User: An arginine on one of the target's helices stands out in a site made mostly of strands and loops. The target is a bacterial putative restriction endonuclease domain-containing protein, and the binder is a helical miniprotein.

Target: MATSSARPGEAQGHQTVADLLDRLGGIPARRVRLRPTPGTATERDVVAIHDHENRLCELVDGVLAEKVTGFDESIEALLLASALMNYLRVHDLGKVVGADGMMRLIPGLVRIPDVAFLSWGRFPKGRRRRGEIPAVVPDLVVEILSRGNTRKEMARKLGEYFRAGVRLVWYVEPRTKTVRVDSSPDEVVALGEGDSLDGGDVLPGFALPICPWLDEAARSGPRP

Starting binder: MALFKGLTDEQKEKVKKSPEYRKLRKRSAEYFDRNMELREKQAELEGMDPDSDDFIALALSIEKEPEKLKKEFKKLMKEWKKLKKELDKLKN

The two are predicted to dock like this:
């Protein structure tokens, strides 16, 4: 019989650094925190590192993976979030969450999308302390691809998002102005320069032309 | 994408099972995988000694990939637009 390489009782241990990185999708080693020991981290560590070091970490299988945000990606994300917020001011469907919004998607999994939309039905209810990571699953996740992302990490995150109940995922490649749209595990569509992001059933009526958005993000001076 | 907009649930399921959609979905996913792999290799080159044998081998291995990906994406967009036109004929 095929057997796991993990021994009984070693729920979160990794045998080598290479094993650890491979399970996380081959992400750069500089993103992986060694303290606490990989496999043993908890949400308390995510909050503590944020509070004391001003760093953003995702939590995956007891491993803390730092989120790296670039200057250009920040501008692209903010412009998209602004378009979403303007839309939501007229169509009161929920809230937009920015690039530092930590979300517990399922027990032991904390992700920080570049932009997220939470419908009112999914928005946290009841009392919770400010600063605690909410248990929420956004309807829309947007990831803006940057130098520190890998194909395997993207694939892992996509699986996680749909298992948790995310309904729509946009993977944005700014260099080519292309967007991968996943609306379910078996529904993928490619969008290019002449297309618009479409909110589908998640944000009915929302549309944002891709080129005008990314061209605005890329400007380095005022309009003529 | 509004590809499925205006279709009944039954129509959506037929399209999702069709060979035409499945082939296009697979090719689109492969495009994005290849684009990400190119990004990873380009980032790796930035950290290498440009005179090293490893740098030269990696740079040559990806030399033509950007143009191949650009051409593939253009083909994908034509096929997605064709499919959308056919699906628009089904809307009520």
């Amino acid at each position: 019989m095929a057997t796991s390489s993990a021994r009984p009782g070693e729920a979160q241990g990794h045998q080598t650094v290479a094993d650890l990185l491979d399970r996380l999708g081959g992400i750069p080693a500089r993103r992986v925190r060694l303290r606490p020991t990989p496999g043993t981290a908890t949400e308390r560590d995510v909050v503590a590192i944020h509070d004391h070091e001003n760093r953003l970490c995702e939590l995956v299988d007891g491993v803390l993976a730092e989120k790296v945000t670039g200057f250009d990606e920040s501008i692209e994300a903010l412009l998209l979030a602004s378009a979403l917020m303007n839309y939501l001011r007229v169509h009161d469907l929920g809230k937009v969450v920015g690039a530092d919004g930590m979300m517990r998607l399922i027990p032991g999994l904390v992700r920080i999308p570049d932009v997220a939309f939470l419908s009112w039905g999914r928005f946290p209810k009841g009392r919770r302390r400010r600063g605690e990571i909410p248990a929420v699953v956004p309807d829309l996740v947007v990831e803006i691809l940057s130098r520190g992302n890998t194909r395997k990490e993207m694939a892992r995150k996509l699986g996680e998002y749909f298992r948790a109940g995310v309904r729509l995922v946009w993977y944005v490649e700014p260099r080519t102005k292309t967007v991968r749209v996943d609306s379910s595990p078996d529904e993928v569509v490619a969008l290019g320069e002449g297309d618009s992001l479409d909110g589908g059933d998640v944000l009915p009526g929302f549309a944002l032309p891709i080129c005008p958005w990314l061209d605005e993000a890329a400007r380095s001076g005022p309009r003529p | 994408m509004a590809l499925f907009k205006g279709l009944t649930d039954e129509q959506k399921e037929k399209v999702k099972k069709s060979p035409e959609y499945r082939k296009l979905r697979k090719r689109s996913a492969e495009y994005f995988d290849r684009n990400m792999e190119l990004r990873e290799k380009q980032a790796e080159l930035e950290g290498m000694d440009p005179d090293s044998d490893d740098f030269i081998a990696l740079a040559l291995s990806i030399e033509k990939e950007p143009e191949k990906l650009k051409k593939e994406f253009k083909k994908l967009m034509k096929e997605w637009k064709k499919l959308k036109k056919e699906l628009d004929k089904l809307k009520n």

How do they meet?

Model: All structures and binding effects here are computed, not measured. The binder's second helix runs past that arginine, target Arg151, while its third lies beside the target strand around Ala190. Residues numbered above 92 are the target's, and the rest are the binder's. Each round is compared with the parent, the best design so far, and only improvements carry forward.

User: Does M36A gain or lose affinity for the target?

Model: It loses predicted affinity. Met36 nestles among Leu145, Asn149, Thr150, Arg151 and Met154, whereas alanine reaches only Arg151, probably leaving that pocket underfilled.

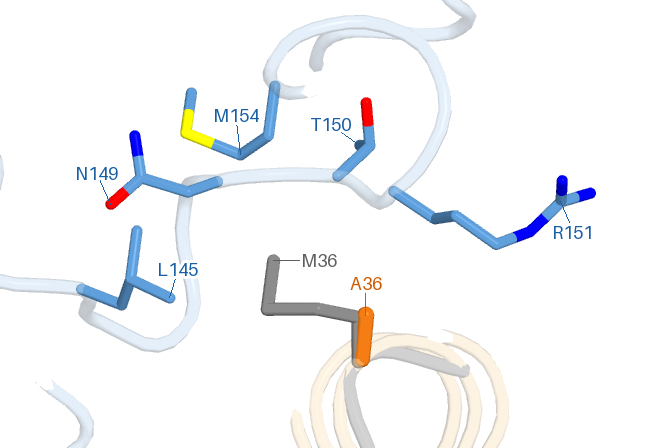
M36A near Leu145, Arg151 and Met154, with the old side chain gray, the new one orange and target residues blue. Throughout, dashed lines are the polar contacts of just the one model drawn; the discussion ignores those that don't recur across predictions.

User: What verdict would you give M1F with F73E?

Model: Very unfavourable; predicted binding falls sharply, and no reliable pose emerges. Met1 only grazes the target, but Phe73 covers Thr178, Ala190, Leu191 and Gly192. A charge on that largely nonpolar patch is the likelier problem, though the substitutions are not separated.

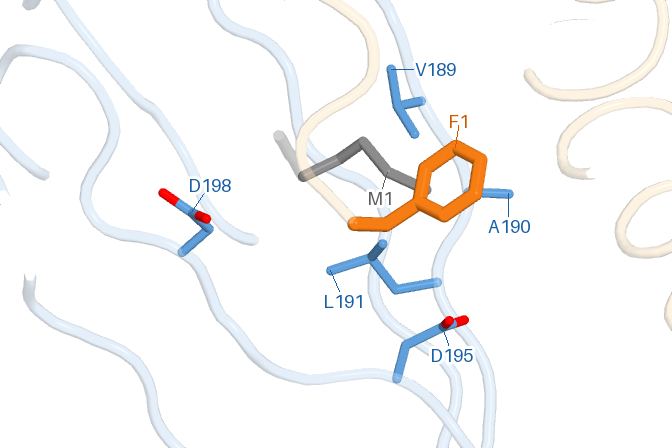
M1F laid onto the parent's pose, near Val189, Leu191 and Asp198.

User: Would S28T with W80Y hurt how this binder sticks?

Model: No, it should help, and this becomes the parent. Ser28 hardly reaches Ala190, while threonine, with its extra methyl, rests against Val188 and Ala190. Trp80 lies on Val188 and Val189; tyrosine lies on Val189 and Ala190 and hydrogen-bonds to the Val188 backbone. Either could contribute.

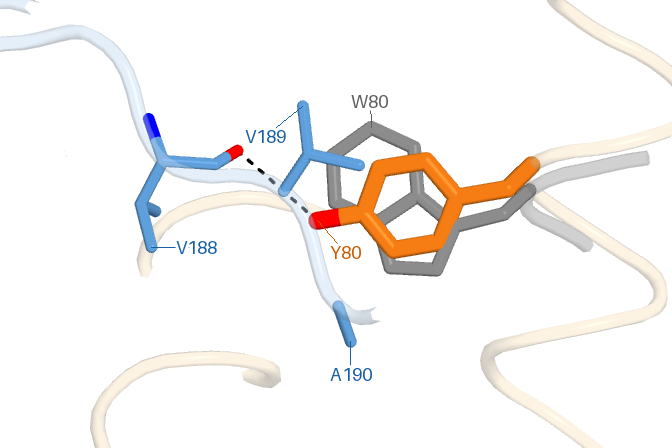
W80Y beside Val188, Val189 and Ala190.

User: Does F73N gain or lose affinity?

Model: It loses a great deal in the prediction. Asparagine only skims the patch from Thr178 to Gly192 that phenylalanine covers. Even an uncharged replacement is costly, suggesting that the ring's broad hydrophobic face matters.

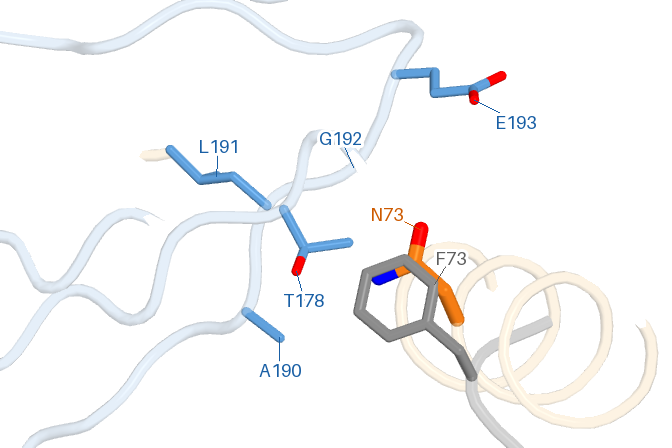
F73N beside Thr178, Ala190, Leu191 and Gly192.

User: What is the verdict on E40V?

Model: Neutral; predicted binding is about flat, so the parent stays. Glu40 touches Thr150 and hydrogen-bonds to the Arg151 backbone, while valine merely brushes Asn149. That bond seems dispensable, perhaps because water can take its place.

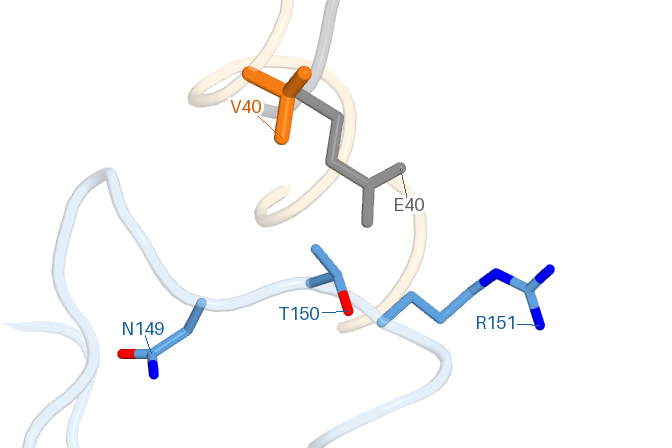
E40V near Asn149, Thr150 and Arg151.

User: Would A2E with E40D hurt binding?

Model: No, likely no real effect. The shorter Asp40 also gives up Thr150 and the Arg151 backbone. Ala2 scarcely meets Asp198, whereas Glu2 brings a like charge against it, and Lys5 loses its salt bridge there. These contacts appear to count for little.

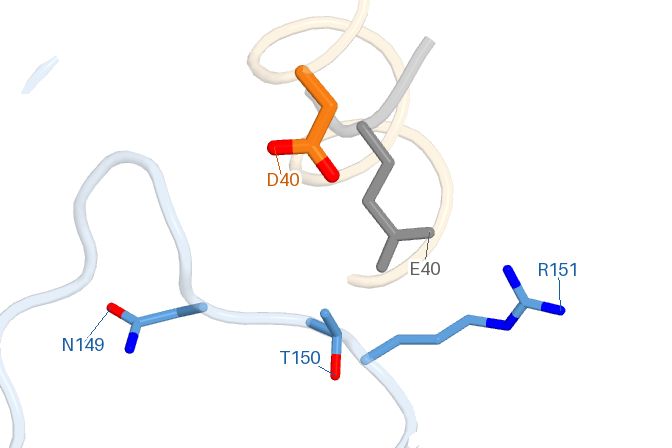
E40D near Asn149, Thr150 and Arg151.

User: Does Y21F with E37A gain or lose affinity?

Model: It is predicted to lose affinity. Phe21 lacks the hydroxyl that bonds Tyr21 to the Val188 backbone, and Ala37 cannot keep Glu37's salt bridge with Arg151. Either polar link could account for the loss.

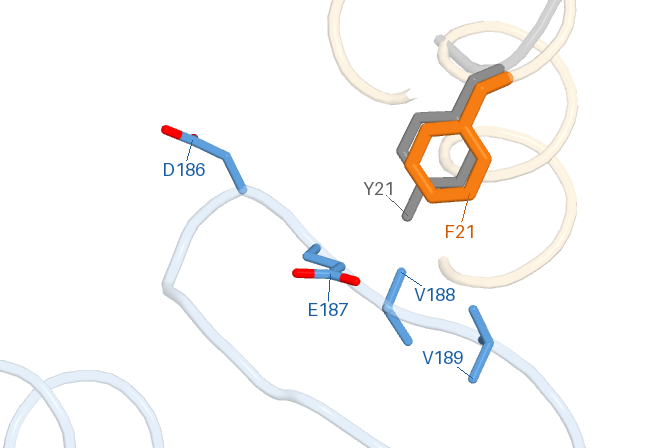
Y21F beside Asp186, Glu187, Val188 and Val189.

User: How would you judge R25N with F32K?

Model: Very unfavourable; modelled binding drops steeply, with no dependable placement on the target. In the parent, Arg25 hydrogen-bonds to the Asp186 backbone, and Phe32 spreads over Thr178, Val179, Arg180 and Ala190. Asparagine may be too short, and lysine puts a positive charge near Arg180 in place of a flat ring.

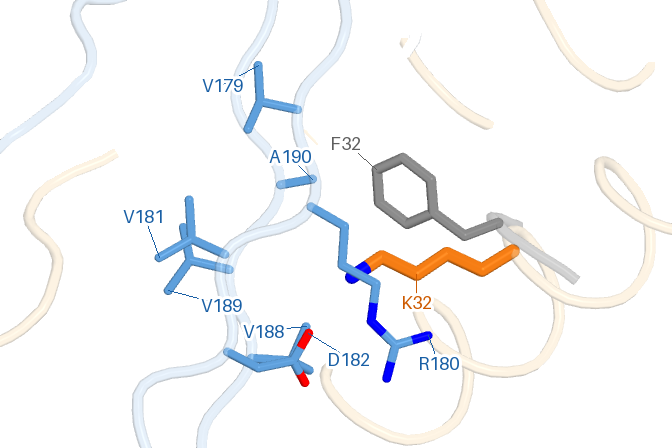
F32K laid onto the parent's pose, near Val179, Arg180 and Ala190.

User: Would R25Q with E40L hurt?

Model: Yes, it's predicted to hurt. Gln25 still leans on Asp186 and Val188, and Leu40 on Thr150, but both lose their hydrogen bonds to the target backbone. Since position 40 tolerates valine and aspartate, suspicion falls on losing Arg25.

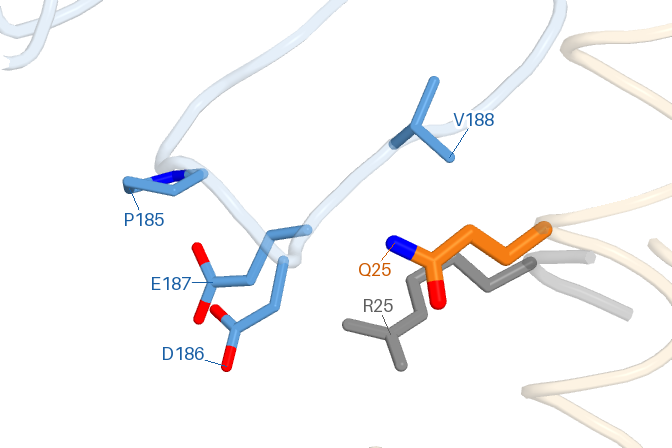
R25Q near Pro185, Asp186 and Val188.

User: Does M36D gain or lose affinity?

Model: Computed affinity goes down. Aspartate keeps Arg151 but leaves Leu145, Thr150 and Met154, and sits near the like-charged Glu173. As with alanine, the pocket seems to miss a long nonpolar chain.

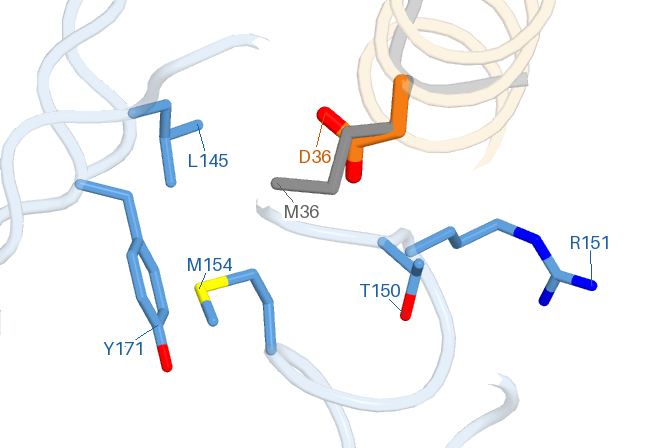
M36D among Leu145, Thr150, Arg151 and Met154.

User: What verdict do K16H and F32E get together?

Model: Strongly unfavourable; predicted binding falls far, and the pose becomes uncertain. The pair removes Lys16, which forms salt bridges with Asp186 and Glu187, along with the Phe32 ring. Either charge at position 32 accompanies a large loss, which suggests the ring matters, though it is never changed alone.

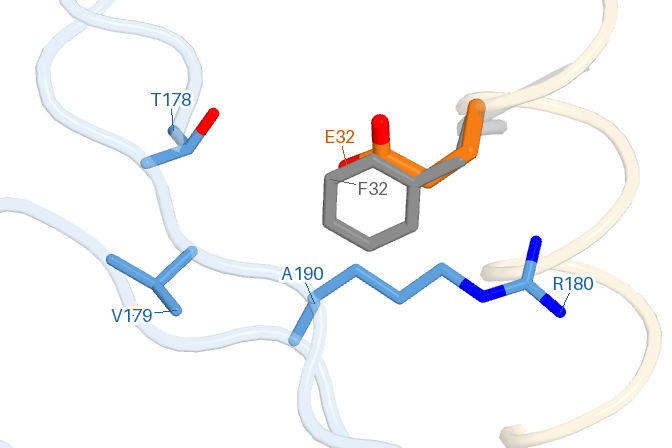
F32E beside Thr178, Val179, Arg180 and Ala190.

User: Would Q42E with Y80W hurt?

Model: No, little change is expected, and the parent stays. Gln42 is almost out of reach of Arg175, but glutamate forms a salt bridge with it. Trp80 returns to Val188 and Val189 without tyrosine's backbone bond. The effects may cancel, or both may be small.

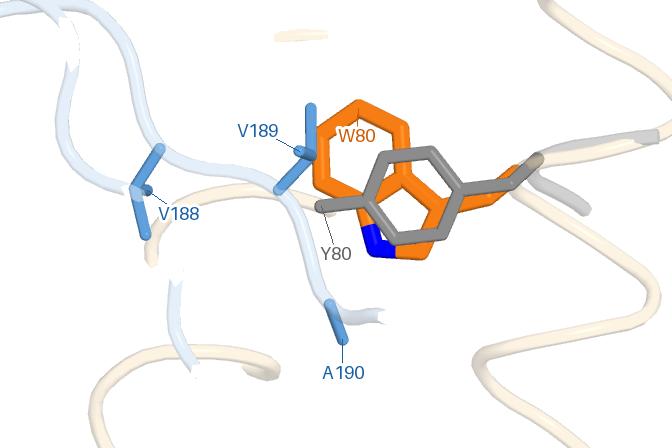
Y80W beside Val188, Val189 and Ala190.

User: Does M77Y with Y80W gain or lose affinity?

Model: It loses heavily in the prediction. Trp80 again lacks the Val188 bond, while Tyr77 trades methionine's contact with Ala190 for a hydrogen bond to Asp195. Y80W is tolerated in the previous round, so M77Y is the likelier cause, perhaps because it uncovers nonpolar surface.

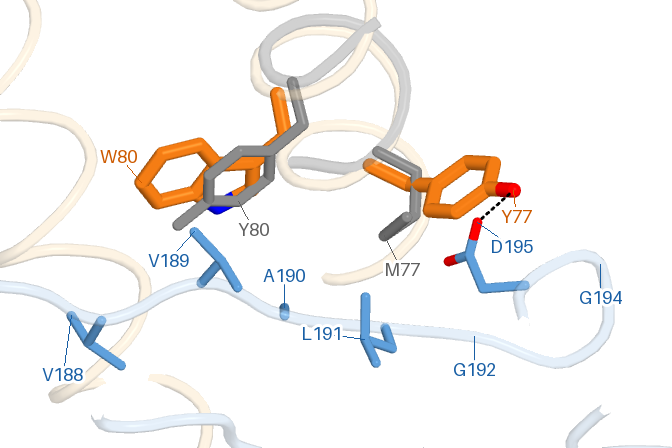
M77Y and Y80W near Val188, Val189, Ala190 and Asp195.

User: What is your verdict on N35Q with R39F?

Model: Favourable; predicted binding goes up, making this the parent. Asn35 makes little contact, while the longer glutamine hydrogen-bonds to Thr176 and Thr178. Arg39 has a salt bridge with Glu173 and a bond to the Ser146 backbone, but sits near the positive Arg175. Phenylalanine gives up those links, removes the repulsion and lies against Glu173, Arg175 and Thr176. The credit cannot be divided.

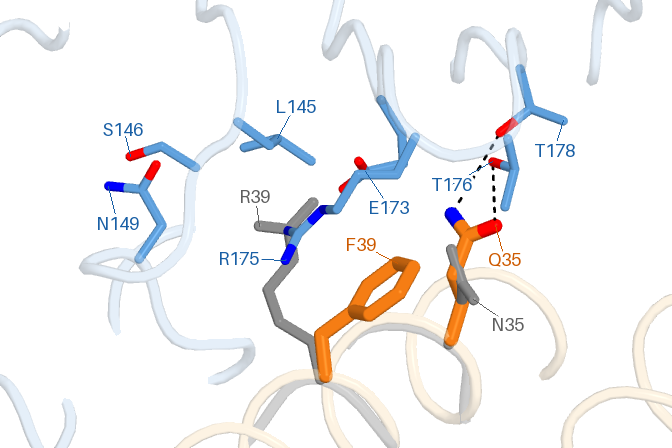
N35Q and R39F near Glu173, Arg175, Thr176 and Thr178.

User: Would F39Y with F73N hurt?

Model: Yes, it's predicted to hurt badly. Tyr39 keeps Glu173 and Arg175 but slips off Thr176, and Asn73 abandons nearly all of Phe73's patch. F73N is very costly alone, so this says little about tyrosine.

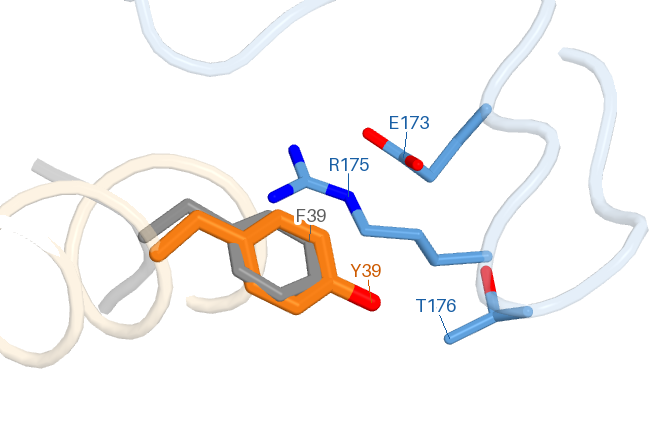
F39Y beside Glu173, Arg175 and Thr176.

User: Does Q35W with M36Q gain or lose affinity?

Model: It is expected to lose affinity. Trp35 touches Thr176 but drops glutamine's hydrogen bonds to the threonines. Gln36 bonds to the Asn149 backbone yet loses Leu145 and Met154. That fits the pocket's apparent preference for methionine, though either substitution could be responsible.

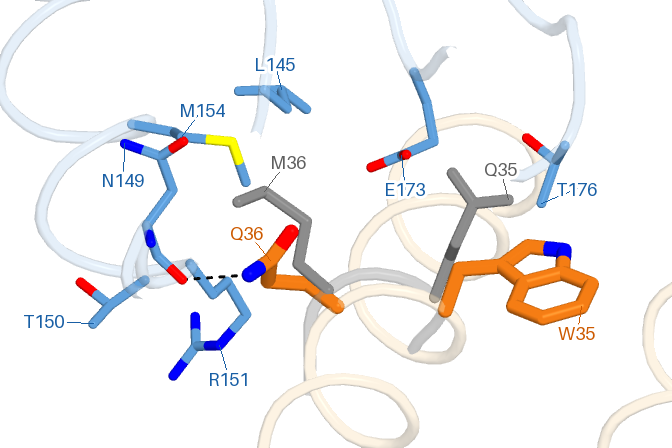
Q35W and M36Q near Leu145, Asn149, Met154 and Thr176.

User: How would you judge A29I?

Model: Favourable; modelled binding rises, and it becomes the parent. Ala29 just grazes Arg180, whereas isoleucine reaches Val188. Burying more of that valine probably explains the gain, even though Phe39 loses touch with Thr176.

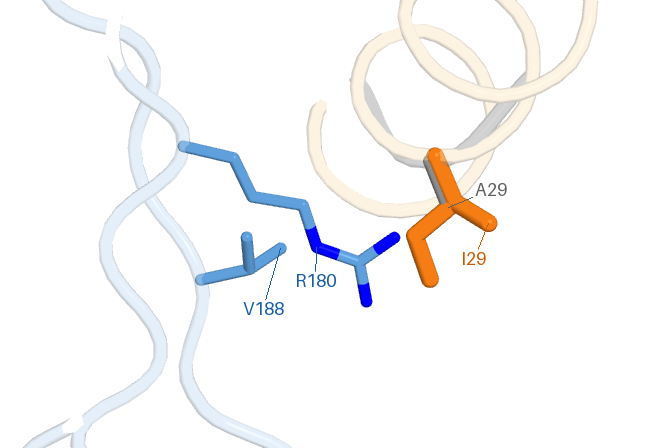
A29I near Arg180 and Val188.

User: Would F4Y with T28F hurt?

Model: Yes, a large loss is predicted. Tyr4 sits against Glu187 as Phe4 does, and Phe28 adds Val189 to threonine's Val188 and Ala190. Those contacts don't explain the drop. Crowding by the larger ring is possible, since Leu3 loses Val189 and Phe32 loses Thr178.

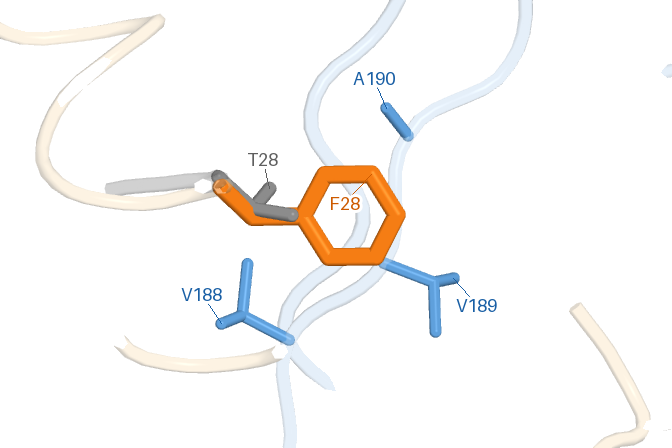
T28F beside Val188, Val189 and Ala190.

User: Which design is best overall?

Model: The one carrying S28T, A29I, N35Q, R39F and W80Y. It is predicted to bind far better than the start, with a confidently modelled interface.

Its sequence: MALFKGLTDEQKEKVKKSPEYRKLRKRTIEYFDRQMELFEKQAELEGMDPDSDDFIALALSIEKEPEKLKKEFKKLMKEYKKLKKELDKLKN

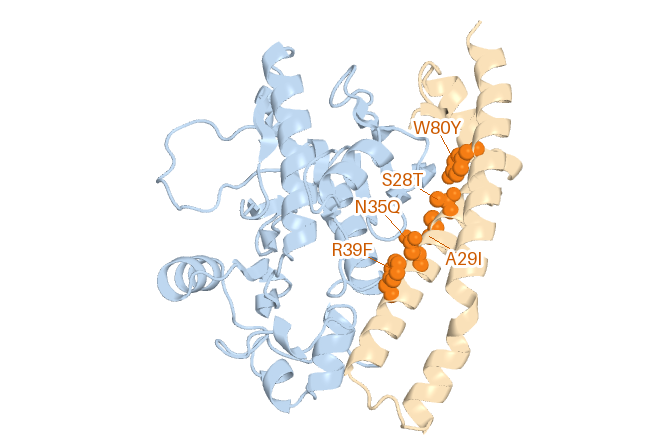
The final complex, with the target pale blue, the binder pale orange and side chains that differ from the start as orange spheres.

User: What does this target want from a binder?

Model: The predictions favor nonpolar cover for the strand around Val188 and Ala190, and methionine at 36 for the pocket by Leu145 and Met154. Single substitutions support Phe73, Met36 and Ile29. Paired ones suggest keeping the Phe32 ring, Met77 and a compact Thr28, with an aromatic at 80 and phenylalanine at 39 beside Arg175.

They also appear to favor polar side chains that reach specific partners: Tyr21 and Arg25 to the target backbone, Gln35 to the threonines, and Lys16 and Glu37 to opposite charges. None of these is tested alone. Position 40 looks tolerant.

They disfavor short or polar residues at 36 and polar ones at 73, and probably charges at 32 and bulky rings at 28 or 77. A new hydrogen bond does not seem to repay lost hydrophobic contact.